# Editing a minibinder against a Haladaptatus PRC-barrel protein

The target is a PRC-barrel domain-containing protein from Haladaptatus.

Target sequence: MRRLPAKEDESKPVFNVDDEKVGIVTEVKNGIAYVDPHPSLLNEYKMLLGWKDDSKEIYPLPRDAIAEITDKEVRLQTRDSEHEDD

Starting binder: PEIINGTFEAEPFDDEEDFKVFLSNTADDYLEDEYDDIKRIRYRQLGDTTVTQVSKTKFIETATILATVIYKKGRVETFIFNNKVNVTVPQ

Structure prediction before any mutation:
Amino acid sequence: MRRLPAKEDESKPVFNVDDEKVGIVTEVKNGIAYVDPHPSLLNEYKMLLGWKDDSKEIYPLPRDAIAEITDKEVRLQTRDSEHEDD
Amino acid sequence: PEIINGTFEAEPFDDEEDFKVFLSNTADDYLEDEYDDIKRIRYRQLGDTTVTQVSKTKFIETATILATVIYKKGRVETFIFNNKVNVTVPQ
Repeated sequence: MRRLPAKEDESKPVFNVDDEKVGIVTEVKNGIAYVDPHPSLLNEYKMLLGWKDDSKEIYPLPRDAIAEITDKEVRLQTRDSEHEDD
Repeated sequence: PEIINGTFEAEPFDDEEDFKVFLSNTADDYLEDEYDDIKRIRYRQLGDTTVTQVSKTKFIETATILATVIYKKGRVETFIFNNKVNVTVPQ
């Protein structure tokens, strides 16, 4: 069972299923972890996470993207997602 | 579809995207707790978000979320979440 992000999870690195760094949790608010994307993160992965607004500097991490939150890091999982605007 | 009514407490959202993520997260939490054979969930908002100011520091935001659940065996089921979010501005 994965838990919701909490304040103590701020500053944790975020890794995808391929062990690539996605970014850093900069803030947790309303149970949502906000991520500052790693500069090398491919746009493909940003689209999978729903991070489409290029004017933003930090992005909310959906709960269904989180596989596990450990003492040291946030690990993501792969999940098929559909367009959220439909 | 099954109708789920929820009431939540929150701090102000930065934009509508964050509000939608909050709502899908609460629905996901409910569904994943109730069912252990879910393959995928798709969320879509039905109708508009409403915002009502109650006081200088309190707002009520409402929205209806349709969740389409695809189970591992292939069955598809829909849920309607009627959400009421009590938003309090920190002092």

All structures and outcomes here come from computation, not from laboratory measurement.

## The binder's loop, first helix and second strand

Trial 1 changes the binder's phenylalanine 13 to histidine, and the variant is predicted to bind worse than the starting design. That design remains the reference, the best so far and the base for the next edit. Phe13 sits in a loop and rests against the target's Asn30. The variant cannot be placed reliably on the target, so its contacts are unknown, but a smaller, more polar ring may cover Asn30 less well.

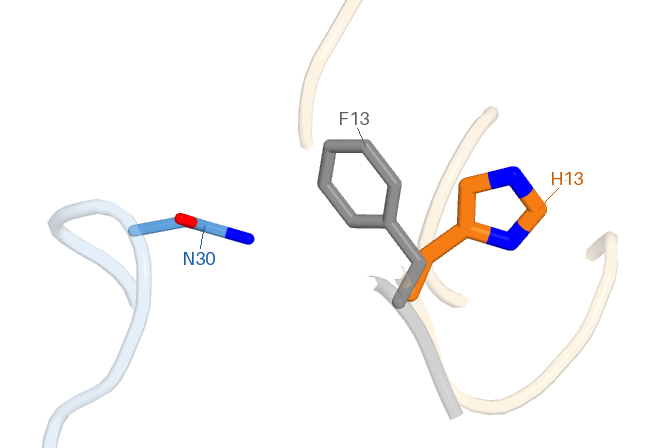
Phenylalanine 13 to histidine beside target Asn30, with the old side chain in gray, the new one in orange and the target in blue. Dashes in these pictures mark polar contacts in a single prediction; only those that persist from model to model count as bonds in the text.

Trial 2 makes two edits in the binder's first helix, aspartate 18 to tryptophan and glutamate 32 to tryptophan, and the modelled interaction gets weaker. Asp18 lies against the target's Tyr34 and hydrogen-bonds to it, while Glu32 only grazes target Arg2 and Arg63. No dependable arrangement emerges for the variant. A bulky ring may fit poorly beside Tyr34, though either edit could be responsible.

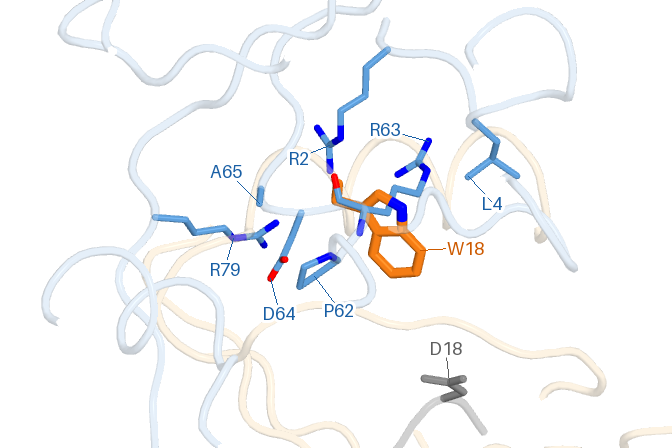
Aspartate 18 to tryptophan, overlaid on the reference pose, in a view that includes target Arg2, Leu4, Pro62 and Arg63.

In trial 3, arginine 44 to lysine leaves predicted binding about the same, and the edit is not kept. Arg44, on the binder's second strand, touches the target's Asp86 and hydrogen-bonds to its backbone. Lysine hardly reaches that residue, which suggests the contact contributes little.

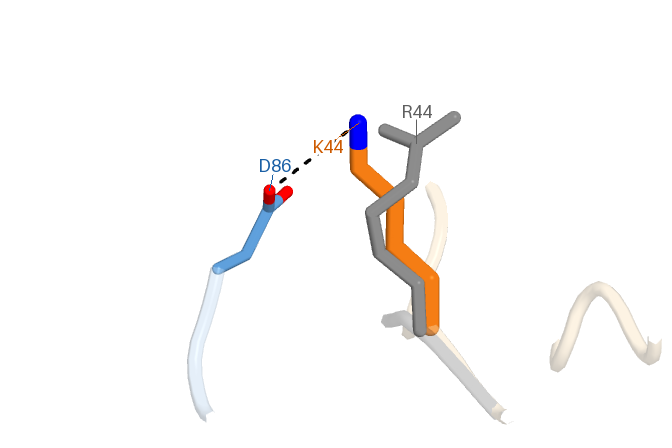
Arginine 44 to lysine, next to target Asp86.

Trial 4, phenylalanine 22 to isoleucine, is expected to hurt. From the first helix, Phe22 leans on the same target residue as Phe13, Asn30. The variant's position is uncertain, but isoleucine is also hydrophobic, so the ring's size or flat face may be what counts.

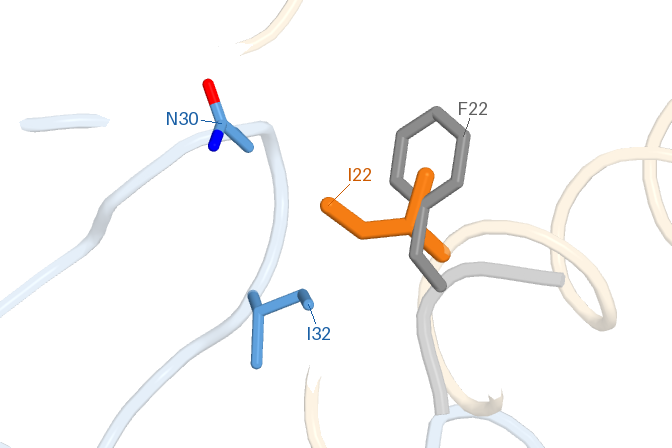
Phenylalanine 22 to isoleucine, with target Asn30 and Ile32.

With arginine 40 to lysine, trial 5 underperforms in silico. Arg40, on the second strand, forms a salt bridge with the target's Glu82. Lysine preserves the charge, yet the variant has no well-defined placement, so the contacts leave this result unexplained.

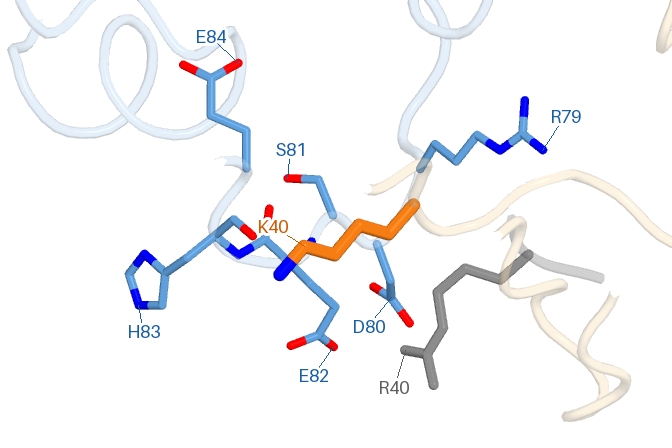
Arginine 40 to lysine, overlaid on the reference pose, with target residues Arg79 through Glu84.

Trial 6 turns alanine 10 to serine and is predicted to destabilize the complex. Ala10, on the binder's first strand, only brushes the target's Asn30. The added hydroxyl might disturb the neighbouring binder loop, but there is no trustworthy model of the complex to confirm that.

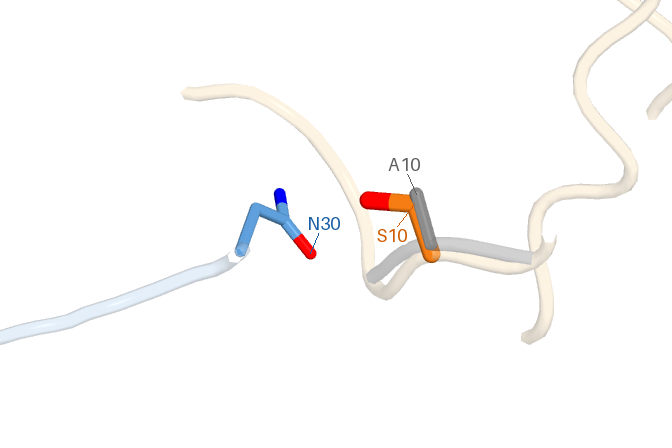
Alanine 10 to serine, overlaid on the reference pose near target Asn30.

Trial 7 changes aspartate 18 to alanine, and the design is predicted to bind worse. Where this variant sits is unclear, but a methyl group cannot reproduce aspartate's hydrogen bond to the target's Tyr34. Because the edit stands alone, it supports a useful role for the Asp18 side chain.

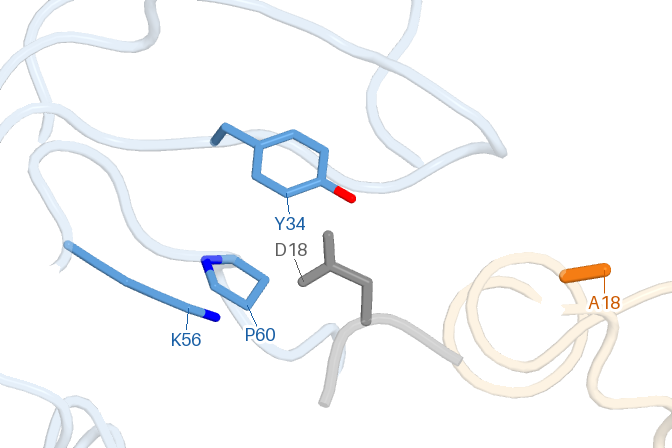
Aspartate 18 to alanine, overlaid on the reference pose, with target Tyr34, Lys56 and Pro60.

## Around the target's Arg63 and Asn30

In trial 8, aspartate 28 to proline is predicted to bind better and becomes the reference. Asp28, in the first helix, makes a salt bridge with the target's Arg63 but also sits close to the negative charge of target Asp64. Proline only skims both. It usually suits helices poorly, so relief of charge repulsion is a plausible source of the gain. Elsewhere, binder Tyr35 settles against target Arg2, and the bridge from binder Arg40 to target Glu82 disappears.

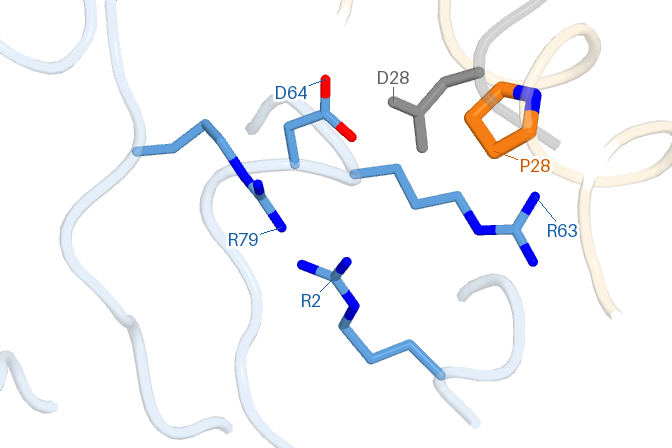
Aspartate 28 to proline, with target Arg2, Arg63, Asp64 and Arg79.

Trial 9 changes glutamate 11 to glutamine, and the modelled interaction gets much weaker. Glu11, in the binder's loop, has a backbone hydrogen bond to the target's Asn30. Glutamine could in principle make the same bond, yet the variant finds no reliable position. The side chains are similar in size, which points to the lost negative charge, although the contacts do not show why it would matter.

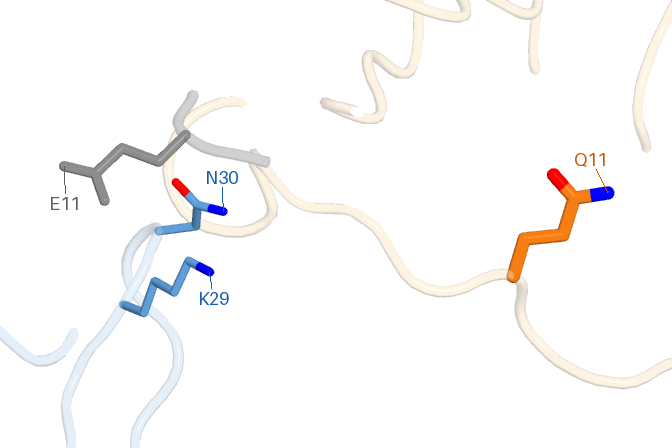
Glutamate 11 to glutamine, overlaid on the reference pose, with target Lys29 and Asn30.

Trial 10 pairs aspartate 18 to alanine with aspartate 29 to glutamate, a combination expected to hurt badly. One edit removes the side chain that bonds to target Tyr34, and the other lengthens a helix residue that forms a salt bridge with target Arg63. The resulting complex is too uncertain to read. Ala18 is already unfavourable in trial 7, so the share due to Glu29 is unknown.

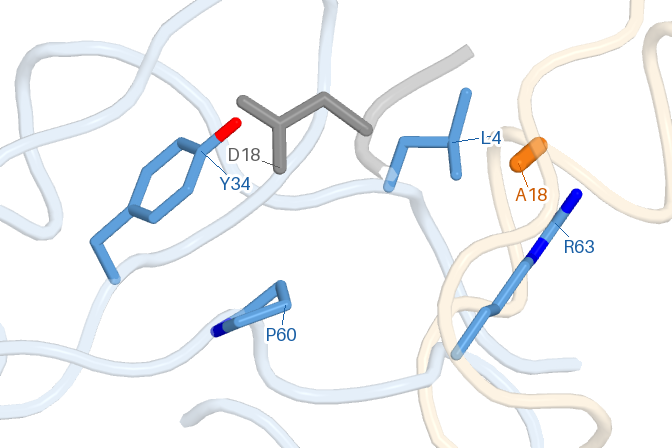
Aspartate 18 to alanine, overlaid on the reference pose, with target Leu4, Tyr34, Pro60 and Arg63.

Proline 28 to phenylalanine, in trial 11, outperforms the reference in silico and is carried forward. Where proline makes only glancing contact, the ring presses against the target's Arg63 and Asp64, although binder Tyr35 loses its contact with target Arg2. Phenylalanine probably helps by covering this oppositely charged pair without repelling either member. It also restores the backbone NH that helices use for hydrogen bonding.

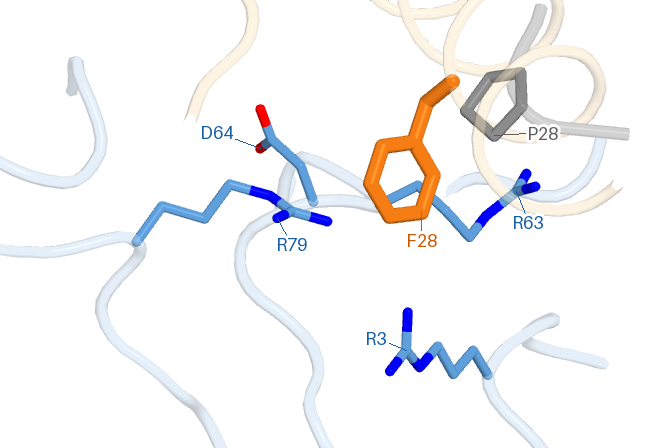
Proline 28 to phenylalanine, with target Arg3, Arg63, Asp64 and Arg79.

Trial 12 combines phenylalanine 28 to methionine with aspartate 29 to glutamate and is predicted to bind worse. Met28 stays against the target's Asp64 but gives up the packing with Arg63. Glu29 loses aspartate's salt bridge and only grazes target Leu4 and Arg63. Both edits thus loosen the hold on Arg63, and a new salt bridge from binder Glu32 to target Arg2 apparently fails to compensate.

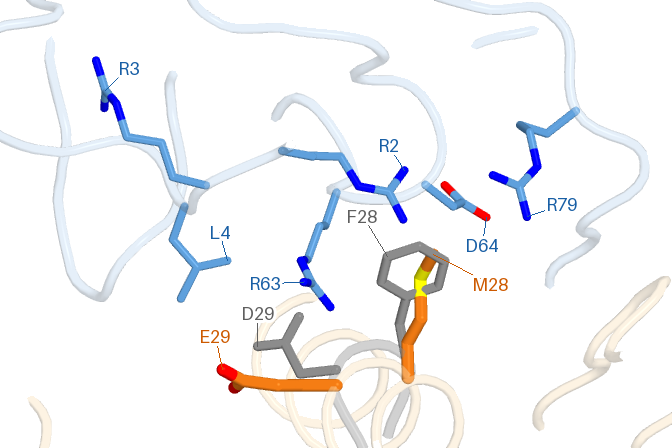
Phenylalanine 28 to methionine and aspartate 29 to glutamate, with target residues including Arg2, Leu4, Arg63 and Asp64.

Trial 13 makes the edits glutamate 11 to alanine and phenylalanine 28 to asparagine, which together are predicted to destabilize the complex severely. Ala11 keeps the backbone hydrogen bond to target Asn30, while Asn28 scarcely meets target Arg2, Arg63 and Asp64. The lost ring packing and the lost charge at position 11 may both contribute.

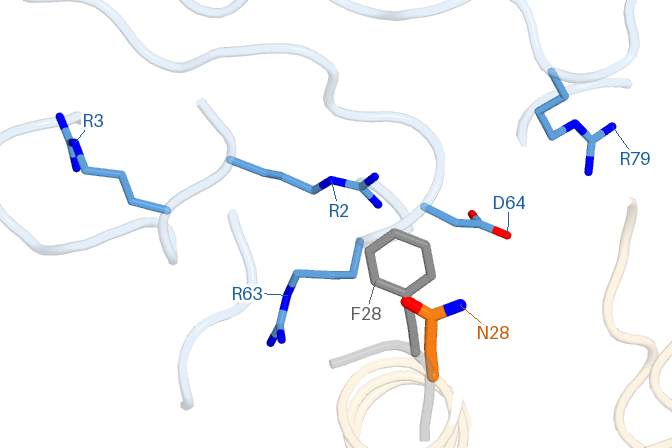
Phenylalanine 28 to asparagine, with target Arg2, Arg3, Arg63, Asp64 and Arg79.

With phenylalanine 22 to alanine, trial 14 underperforms in silico by a wide margin. The ring's contact with target Asn30 vanishes, leaving only a faint touch on target Ile32. Taken with the isoleucine result, this suggests that the site prefers a large aromatic side chain.

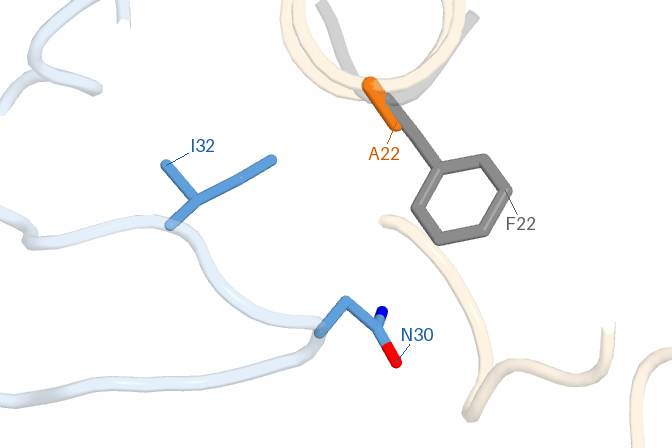
Phenylalanine 22 to alanine, with target Asn30 and Ile32.

## The target's strands and N-terminal segment

Trial 15 changes aspartate 14 to lysine and aspartate 29 to methionine. The modelled interaction gets stronger, and both edits enter the reference. In the binder's loop, position 14 trades a salt bridge with target Lys29 for one with target Glu27, and the long lysine chain also lies against target Tyr34. Met29 gives up the bridge to target Arg63 and nestles against target Arg3 and Leu4, whose hydrocarbon portions suit a flexible, nonpolar side chain. The binder also shifts, and its Asn25 gains contact with Leu4. Neither edit is tested alone, so the credit belongs to the pair.

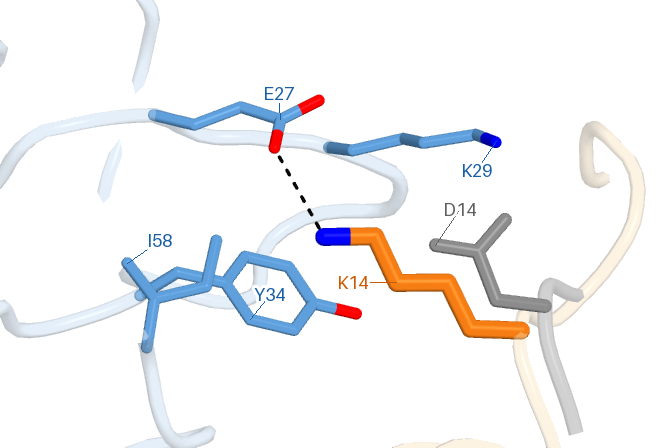
Aspartate 14 to lysine, with target Glu27, Lys29, Tyr34 and Ile58.

In trial 16, glutamate 11 to aspartate and threonine 26 to glutamine are together expected to help, and both are kept. Asp11 retains the negative charge and the backbone hydrogen bond to target Asn30. In the helix, Thr26 has no consistent partner, whereas Gln26 just reaches target Leu4. Binder Glu32 gains a backbone hydrogen bond to target Arg2, and binder Glu17 loses its packing against target Pro60. These small changes do not single out a cause.

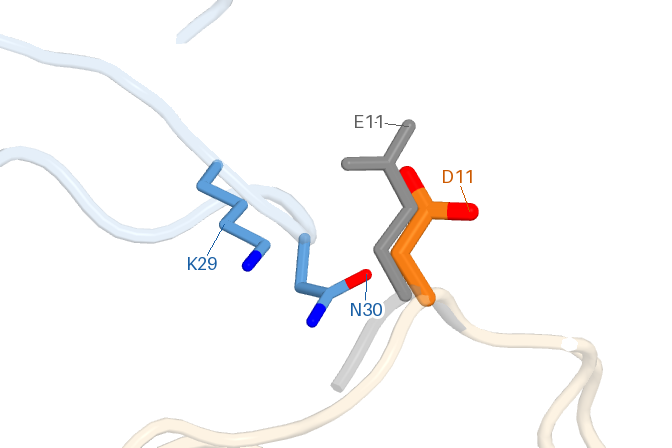
Glutamate 11 to aspartate, with target Lys29 and Asn30.

## The whole interface

The design from trial 16 is the best overall. It differs from the start by Asp11, Lys14, Gln26, Phe28 and Met29, and it is predicted to bind far better, with a confidently modelled interface.

Final binder: PEIINGTFEADPFKDEEDFKVFLSNQAFMYLEDEYDDIKRIRYRQLGDTTVTQVSKTKFIETATILATVIYKKGRVETFIFNNKVNVTVPQ

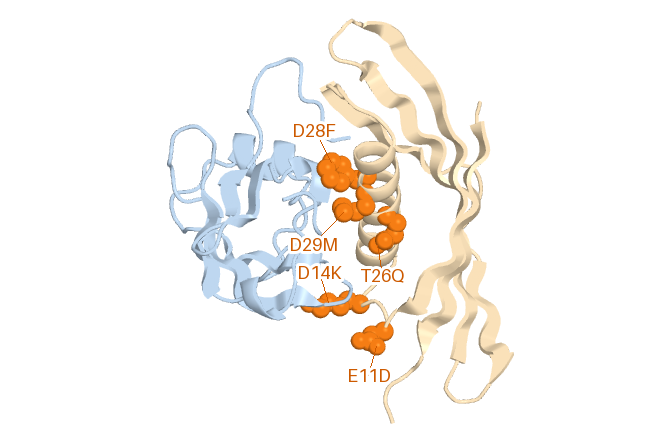
The whole final complex, with the target in pale blue, the binder in pale orange and the side chains that differ from the start as orange spheres.

Around the target's Lys29 and Asn30, the predictions favor a binder that offers backbone hydrogen bonds from positions 11 and 12 and phenylalanine rings at 13 and 22. An acidic side chain appears preferable at 11, even though its contact runs through the backbone. Target Tyr34 is best served by aspartate at 18, and lysine at 14 can reach both that tyrosine and target Glu27. The binder's Asp15 and Glu17 pair with target Lys56, Val21 covers target Ile32 and Pro60, and Asn25 bonds to the backbone of target Arg63, though no edit tests these positions.

Farther along the helix, the predictions favor packing over charge pairing: phenylalanine at 28 against target Arg63 and Asp64 and, at least alongside Lys14, methionine at 29 against the target's N-terminal residues. They argue against shrinking the side chains at 13 and 22, neutralizing 11, removing aspartate from 18 or placing an acid at 28 beside target Asp64. Serine at 10 and lysine at 40 are also disfavored, for less clear reasons, and glutamate at 29 fares poorly in both combinations tried.